The target was 3-dehydroquinate dehydratase from Candidatus Hakubella thermalkaliphila.

Target sequence: MKLELFQSNHEGEIIDRIHQAIGQTDILIINPGALTHYSYSLRDALAAADMVKIEVHISNIYAREEWRRTSVISPVVDGVISGCGSYGYELSLLAGLDLHQRRRSPSA

Starting nanobody (VHH), numbered sequentially along the chain: QLQLVESGGGLVQAGGSMRLSCAASRNTELFTMGWHRQAPGKQRELVAKIFLNIPEYADSVKGRFTISRDNTKNTVYLQMNSLKVEDTAVYYCAAYDVPTRLAYWGQGTQVTVSS

Folding the sequences together gives this model.
């Protein structure tokens, strides 16, 4: 298994990285931060991406103020893990591996 | 099939500092790496862990201890500052391979904090 890590404070750099992952990556795990709530550009990039996609948040986004409780990202990913702390990244990797394996071997 | 070797333990005065190292026999990029400690007569407890450069600390050490890793050397570090007598324990390096869920442990290194 090969792991690539990327972080950027710039929305465009994140989108470019997602585009670069198309056809090259089996599992994408993303913590979109504040972009979660308003970035339709990020949503479009994720919708175009062809791999298993997991959205992760350290805190529980549903325990926040009203505008922070909505994710424009969640409709275009395969799973969401929220409020599990840093353990959410381990959970995201395990979930992504399972979903990827199920797509390769849909054993009903 | 993963070997972990701790080093850097010893005797230190309260208020002092010490750095522990844990060298892994191969790449641990997809592992959660961590330090646990066991004081005499107590259960082993998590001190700090790190996965994908994201650290997590026990409340008792937060602000005093820092976990870090150098993937080019397959090594994880625990920087311990403002040491207290209650930090006295055997410190164990642990590696958890996230994809396979297999866990590996080092042999431990003694840290003794004198008042």

All structures and outcomes described here were computed, and none was measured experimentally.

The first variant carried V98M in the binder's CDR3 and underperformed the starting design in silico. V98 had rested against E90, L93 and L94 on a target helix, whereas the methionine variant could not be placed with confidence. Methionine is also hydrophobic, so its extra length, or the loss of valine's compact branching, was the likely difficulty. The starting design remained the baseline.

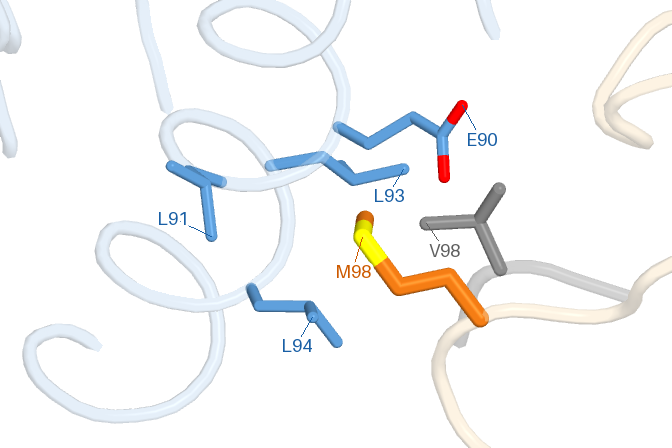
V98M laid onto the earlier pose, with the old side chain in gray, the new one in orange, and target E90, L91, L93 and L94 in blue. Throughout, dashed lines are the polar contacts of just the one model drawn; only those that persist from model to model count as bonds in the text.

With F51Y in CDR2 and P99W in CDR3, the modelled interface deteriorated. Binder F51 had lain against target Y89 and E90, and P99 against target M1, L93 and L97, but the variant had no reliable pose. Either the added hydroxyl or the much bulkier tryptophan could have disturbed this packing, and neither was retained.

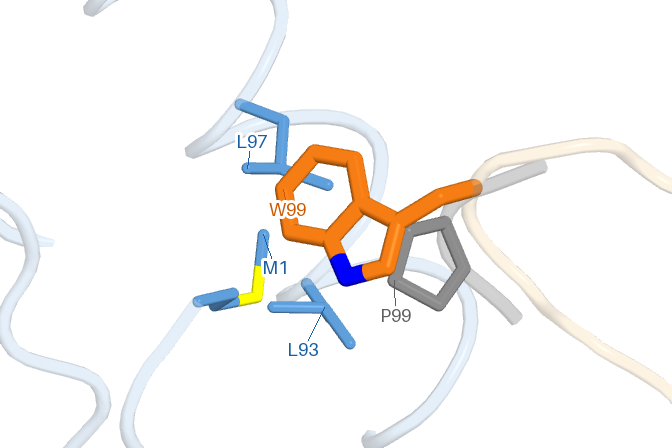
P99W laid onto the earlier pose, beside target M1, L93 and L97.

The CDR1 mutation E29L left the modelled interaction essentially unchanged. Leucine touched target L3, as glutamate had done. A better hydrophobic match apparently offered little at this loop contact, and the baseline kept E29.

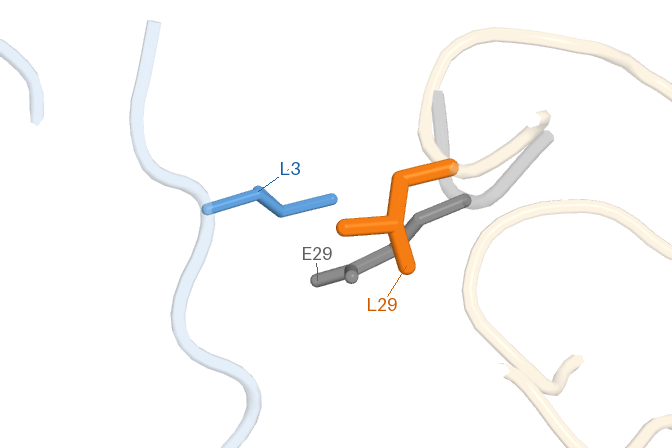
E29L next to target L3.

A variant combining I54L and E56T in CDR2 performed on a par with the baseline in silico. Leucine preserved the contact of isoleucine with target Y89, while threonine, like glutamate, formed a hydrogen bond to target S86. Each replacement seemed to do its predecessor's job, and the pair was not carried forward.

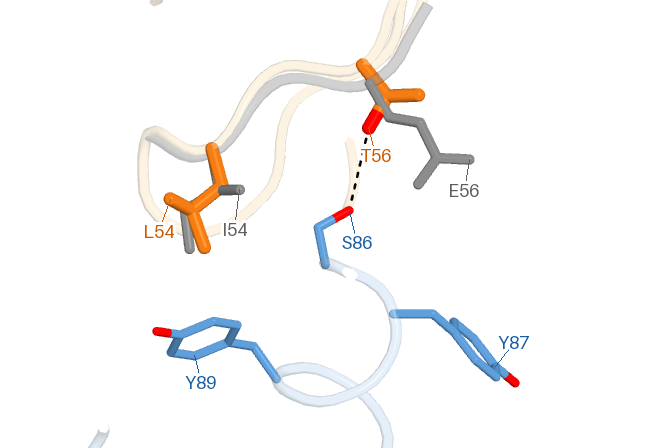
I54L and E56T with target S86, Y87 and Y89.

F51R made the modelled interaction weaker. The binder's phenyl ring had been seated against target Y89 and E90, and with arginine no dependable arrangement emerged. Although arginine could in principle pair with E90, that possibility apparently did not compensate for losing a flat, nonpolar ring.

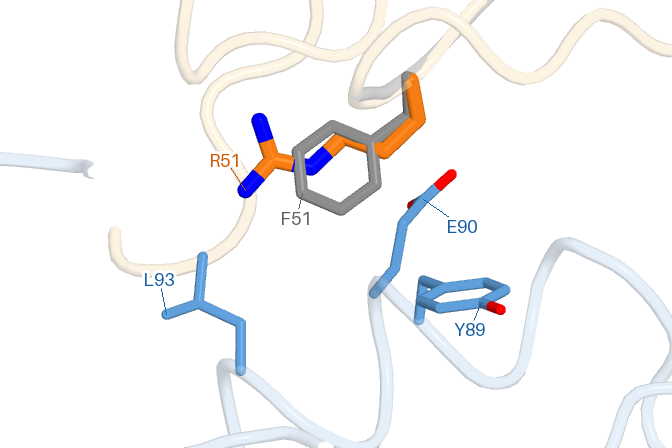
F51R superimposed on the earlier pose, with target Y89, E90 and L93.

The V98L variant underperformed in silico. Valine's contacts with target E90, L93 and L94 gave way to an uncertain placement of the binder. Leucine is only one carbon larger, so together with V98M this suggested a close-fitting site where hydrophobicity alone was insufficient.

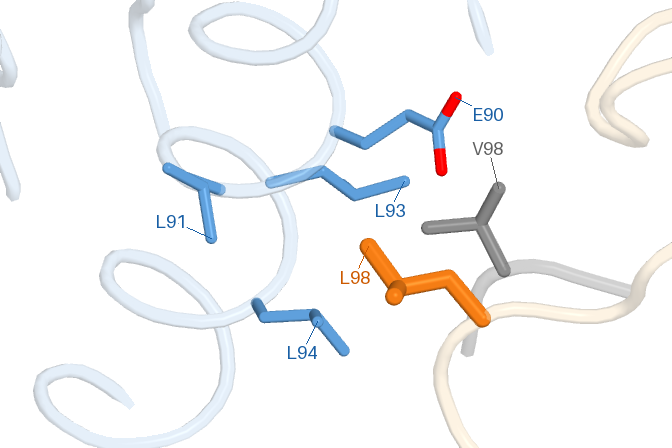
V98L laid onto the earlier pose, among target E90, L91, L93 and L94.

E29M made no appreciable difference to the modelled interface. Methionine met target L3 just as glutamate and leucine had, which suggested that this binder position tolerated both charged and nonpolar side chains. The baseline was left as it was.

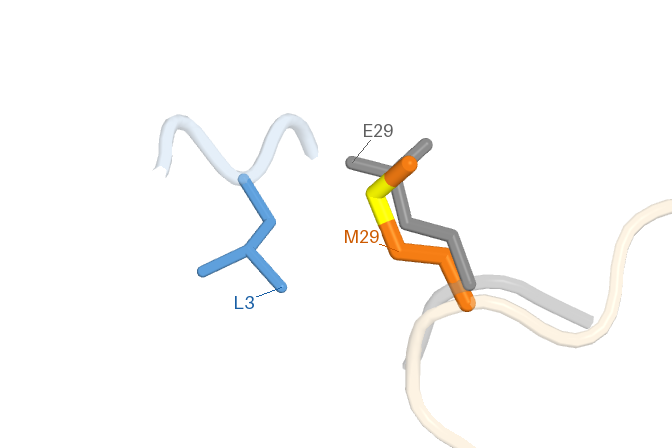
E29M alongside target L3.

When L52R was introduced in CDR2, the modelled interface deteriorated. Binder L52 had nestled against L3 and L5 in a loop region of the target, and the arginine variant yielded no trustworthy pose. Those leucine side chains offer nothing to offset a positive charge, which probably made arginine a poor neighbour.

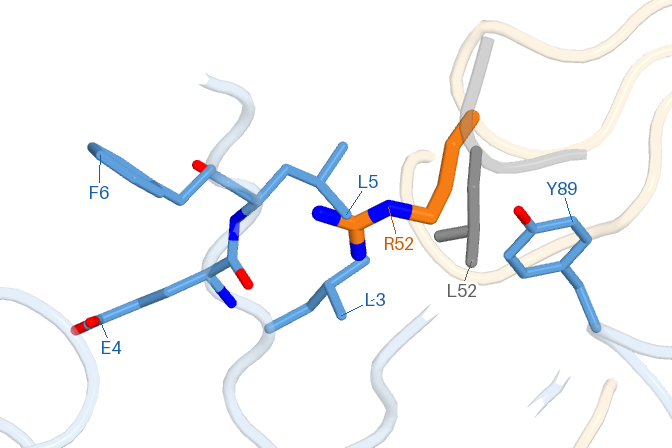
L52R superimposed on the earlier pose, with target L3, E4, L5, F6 and Y89.

The CDR3 variant Y96R outperformed the baseline in silico. Tyrosine had only grazed target E90, whereas arginine formed a salt bridge with it. A long, positively charged side chain is well suited to reaching a carboxylate beside a hydrophobic patch, and this pairing plausibly accounted for the gain. Y96R became part of the baseline.

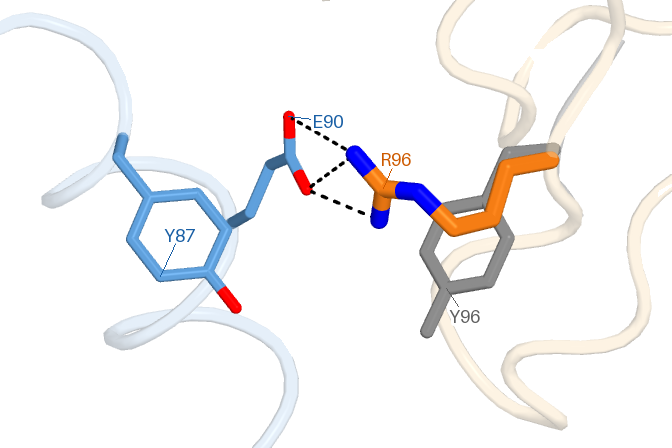
Y96R with target Y87 and E90.

With E29D in CDR1 and L102E in CDR3, the modelled interface improved. The shorter aspartate only brushed target L3, against which glutamate had rested, and binder position 102 had no persistent target contact before or after. The contacts therefore did not explain the gain, and neither mutation could be credited separately. Both joined Y96R in the baseline.

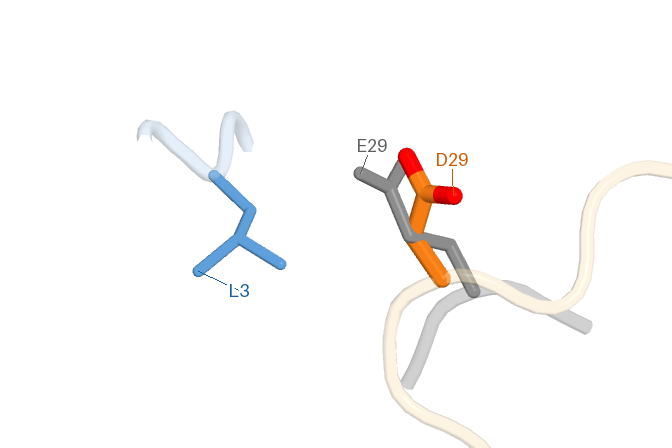
E29D beside target L3.

Pairing F51N with L52V made the modelled interaction much weaker. In the baseline, binder F51 contacted target Y89 and E90, and L52 contacted target L3, L5 and Y89; the variant could not be positioned reliably. Shrinking both neighbours while making one polar probably removed much of the nonpolar surface of CDR2, although their separate effects were unresolved.

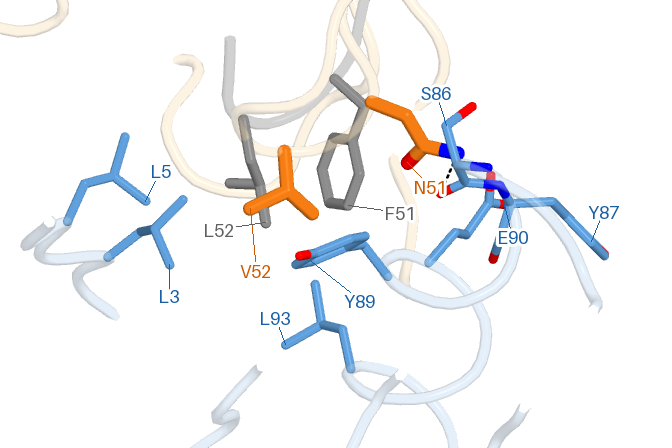
F51N and L52V with target L3, L5, S86, Y87, Y89, E90 and L93.

L52F strengthened the modelled interaction. Phenylalanine kept leucine's contacts with target L3, L5 and Y89 and also reached I29 on a target strand. Nearby, binder N53 came against target L5, and binder L30 exchanged target L3 for L93. The larger ring appeared to fill the hydrophobic space between loop, strand and helix more completely, and L52F was added to the baseline.

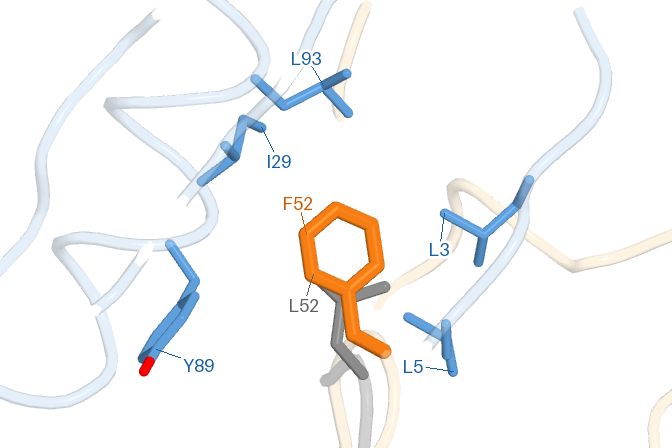
L52F among target L3, L5, I29, Y89 and L93.

The F51M variant underperformed this baseline by a wide margin in silico. Binder F51 had contacted target Y89, E90 and L93, but methionine lay against S86 and E90 instead. Binder F52 also lost target I29 and gained L93, while binder L30 returned from target L93 to L3. The ring at position 51 thus seemed both to cover the helix and to help seat its neighbour, roles that a flexible chain did not reproduce.

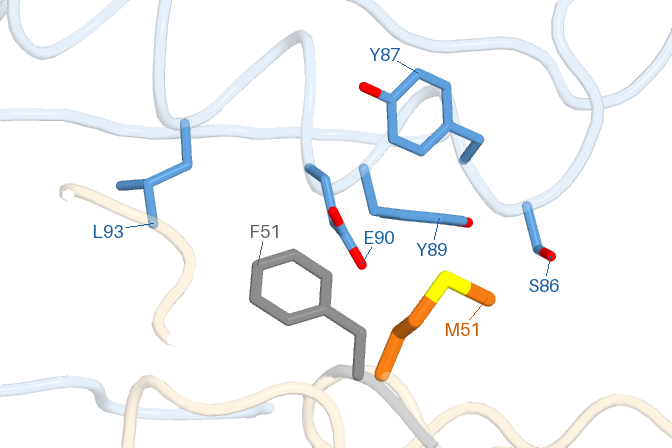
F51M with target S86, Y87, Y89, E90 and L93.

On introducing F52M and I54Y together, the modelled interface deteriorated sharply. Methionine still touched target L3, L5 and Y89 but no longer reached target I29, while tyrosine contacted target S86 and Y89 as isoleucine had. Binder N53 lost target L5, and binder L30 regained target L3. Undoing contacts that had arrived with F52 was a plausible cause, though the bulk of Y54 could also have contributed.

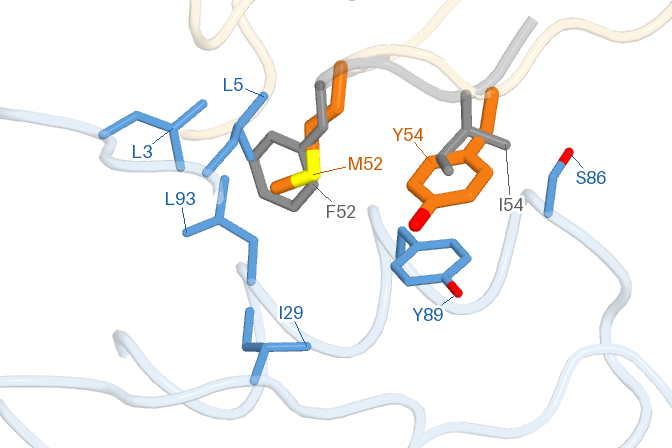
F52M and I54Y with target L3, L5, I29, S86, Y89 and L93.

V98F greatly weakened the modelled interaction. Where the binder's valine had fitted against target E90, L93 and L94, phenylalanine left the complex without a credible pose. Methionine, leucine and phenylalanine are all larger than valine and lack its β-branch, so their shared result pointed to limited room against this part of the helix.

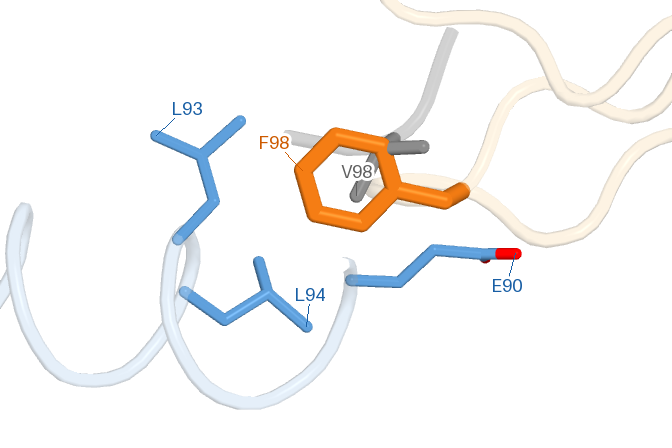
V98F next to target E90, L93 and L94.

With F51W, the binder underperformed markedly in silico. Phenylalanine had sat against target Y89, E90 and L93, but no convincing placement was found with tryptophan. Aromatic character was apparently not enough, and the larger indole may have exceeded a space that suited a plain phenyl ring.

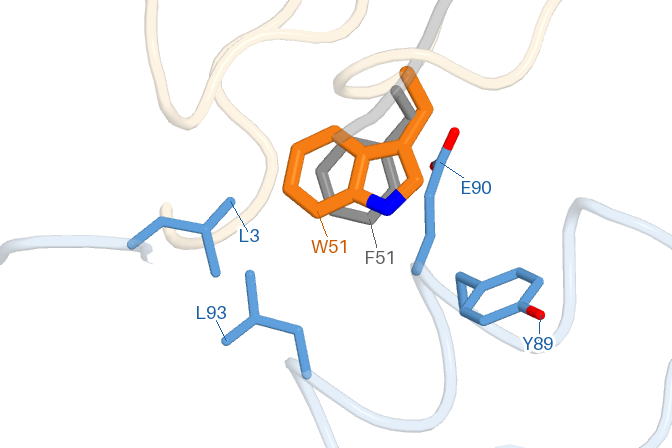
F51W among target L3, Y89, E90 and L93.

The combination of T32Y in CDR1 and E56S in CDR2 caused the modelled interface to deteriorate severely. Tyrosine leaned on target E90 without the hydrogen bond that threonine had made, and the short serine lost glutamate's hydrogen bond to target S86, keeping no steady contact. Binder F52 gained a contact with target L93. The missing hydrogen bonds probably mattered, but the effect could not be assigned to either mutation alone, and neither was kept.

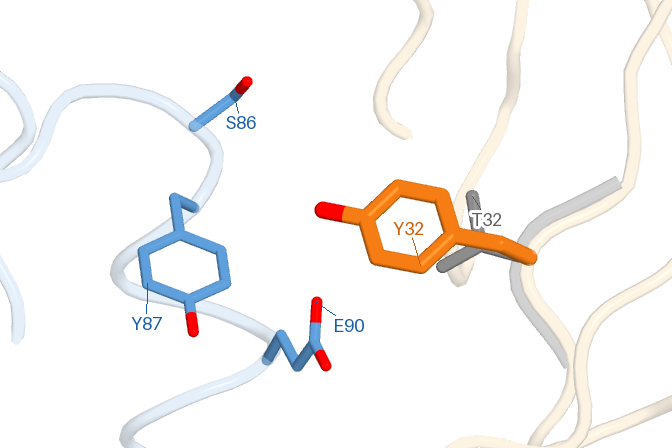
T32Y with target S86, Y87 and E90.

The best design overall carried E29D, L52F, Y96R and L102E. It far outperformed the starting nanobody in silico, although its interface was predicted with only moderate confidence.

Final sequence: QLQLVESGGGLVQAGGSMRLSCAASRNTDLFTMGWHRQAPGKQRELVAKIFFNIPEYADSVKGRFTISRDNTKNTVYLQMNSLKVEDTAVYYCAARDVPTREAYWGQGTQVTVSS

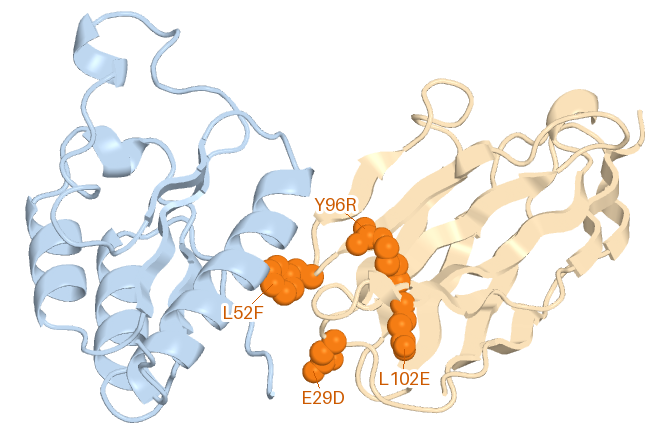
The whole final complex, with the target in pale blue, the binder in pale orange, and the side chains that differ from the start as orange spheres.

Taken together, the predictions favored a binder that covered the target's hydrophobic surface with closely fitted side chains. In CDR2, they preferred phenylalanine at position 51, against target Y89, E90 and L93, and again at position 52, spanning target L3, L5, I29 and Y89. In CDR3, they preferred a compact valine at position 98 against target E90, L93 and L94, with binder P99 retained beside target L93 and L97. Around this core they favored polar partners: arginine at binder position 96 for a salt bridge to target E90, and probably hydrogen bonding from positions 32 and 56 to target E90 and S86, respectively.

Binder position 29 was permissive, and positions 54 and 56 accepted a joint change that preserved their contacts, while the predicted benefit of E29D with L102E remained unexplained. The predictions disfavored larger side chains at position 98, a positive charge at position 52, every tested variant that replaced F51, and the paired changes that gave up either the reach to target I29 or the hydrogen bonds to target S86 and E90.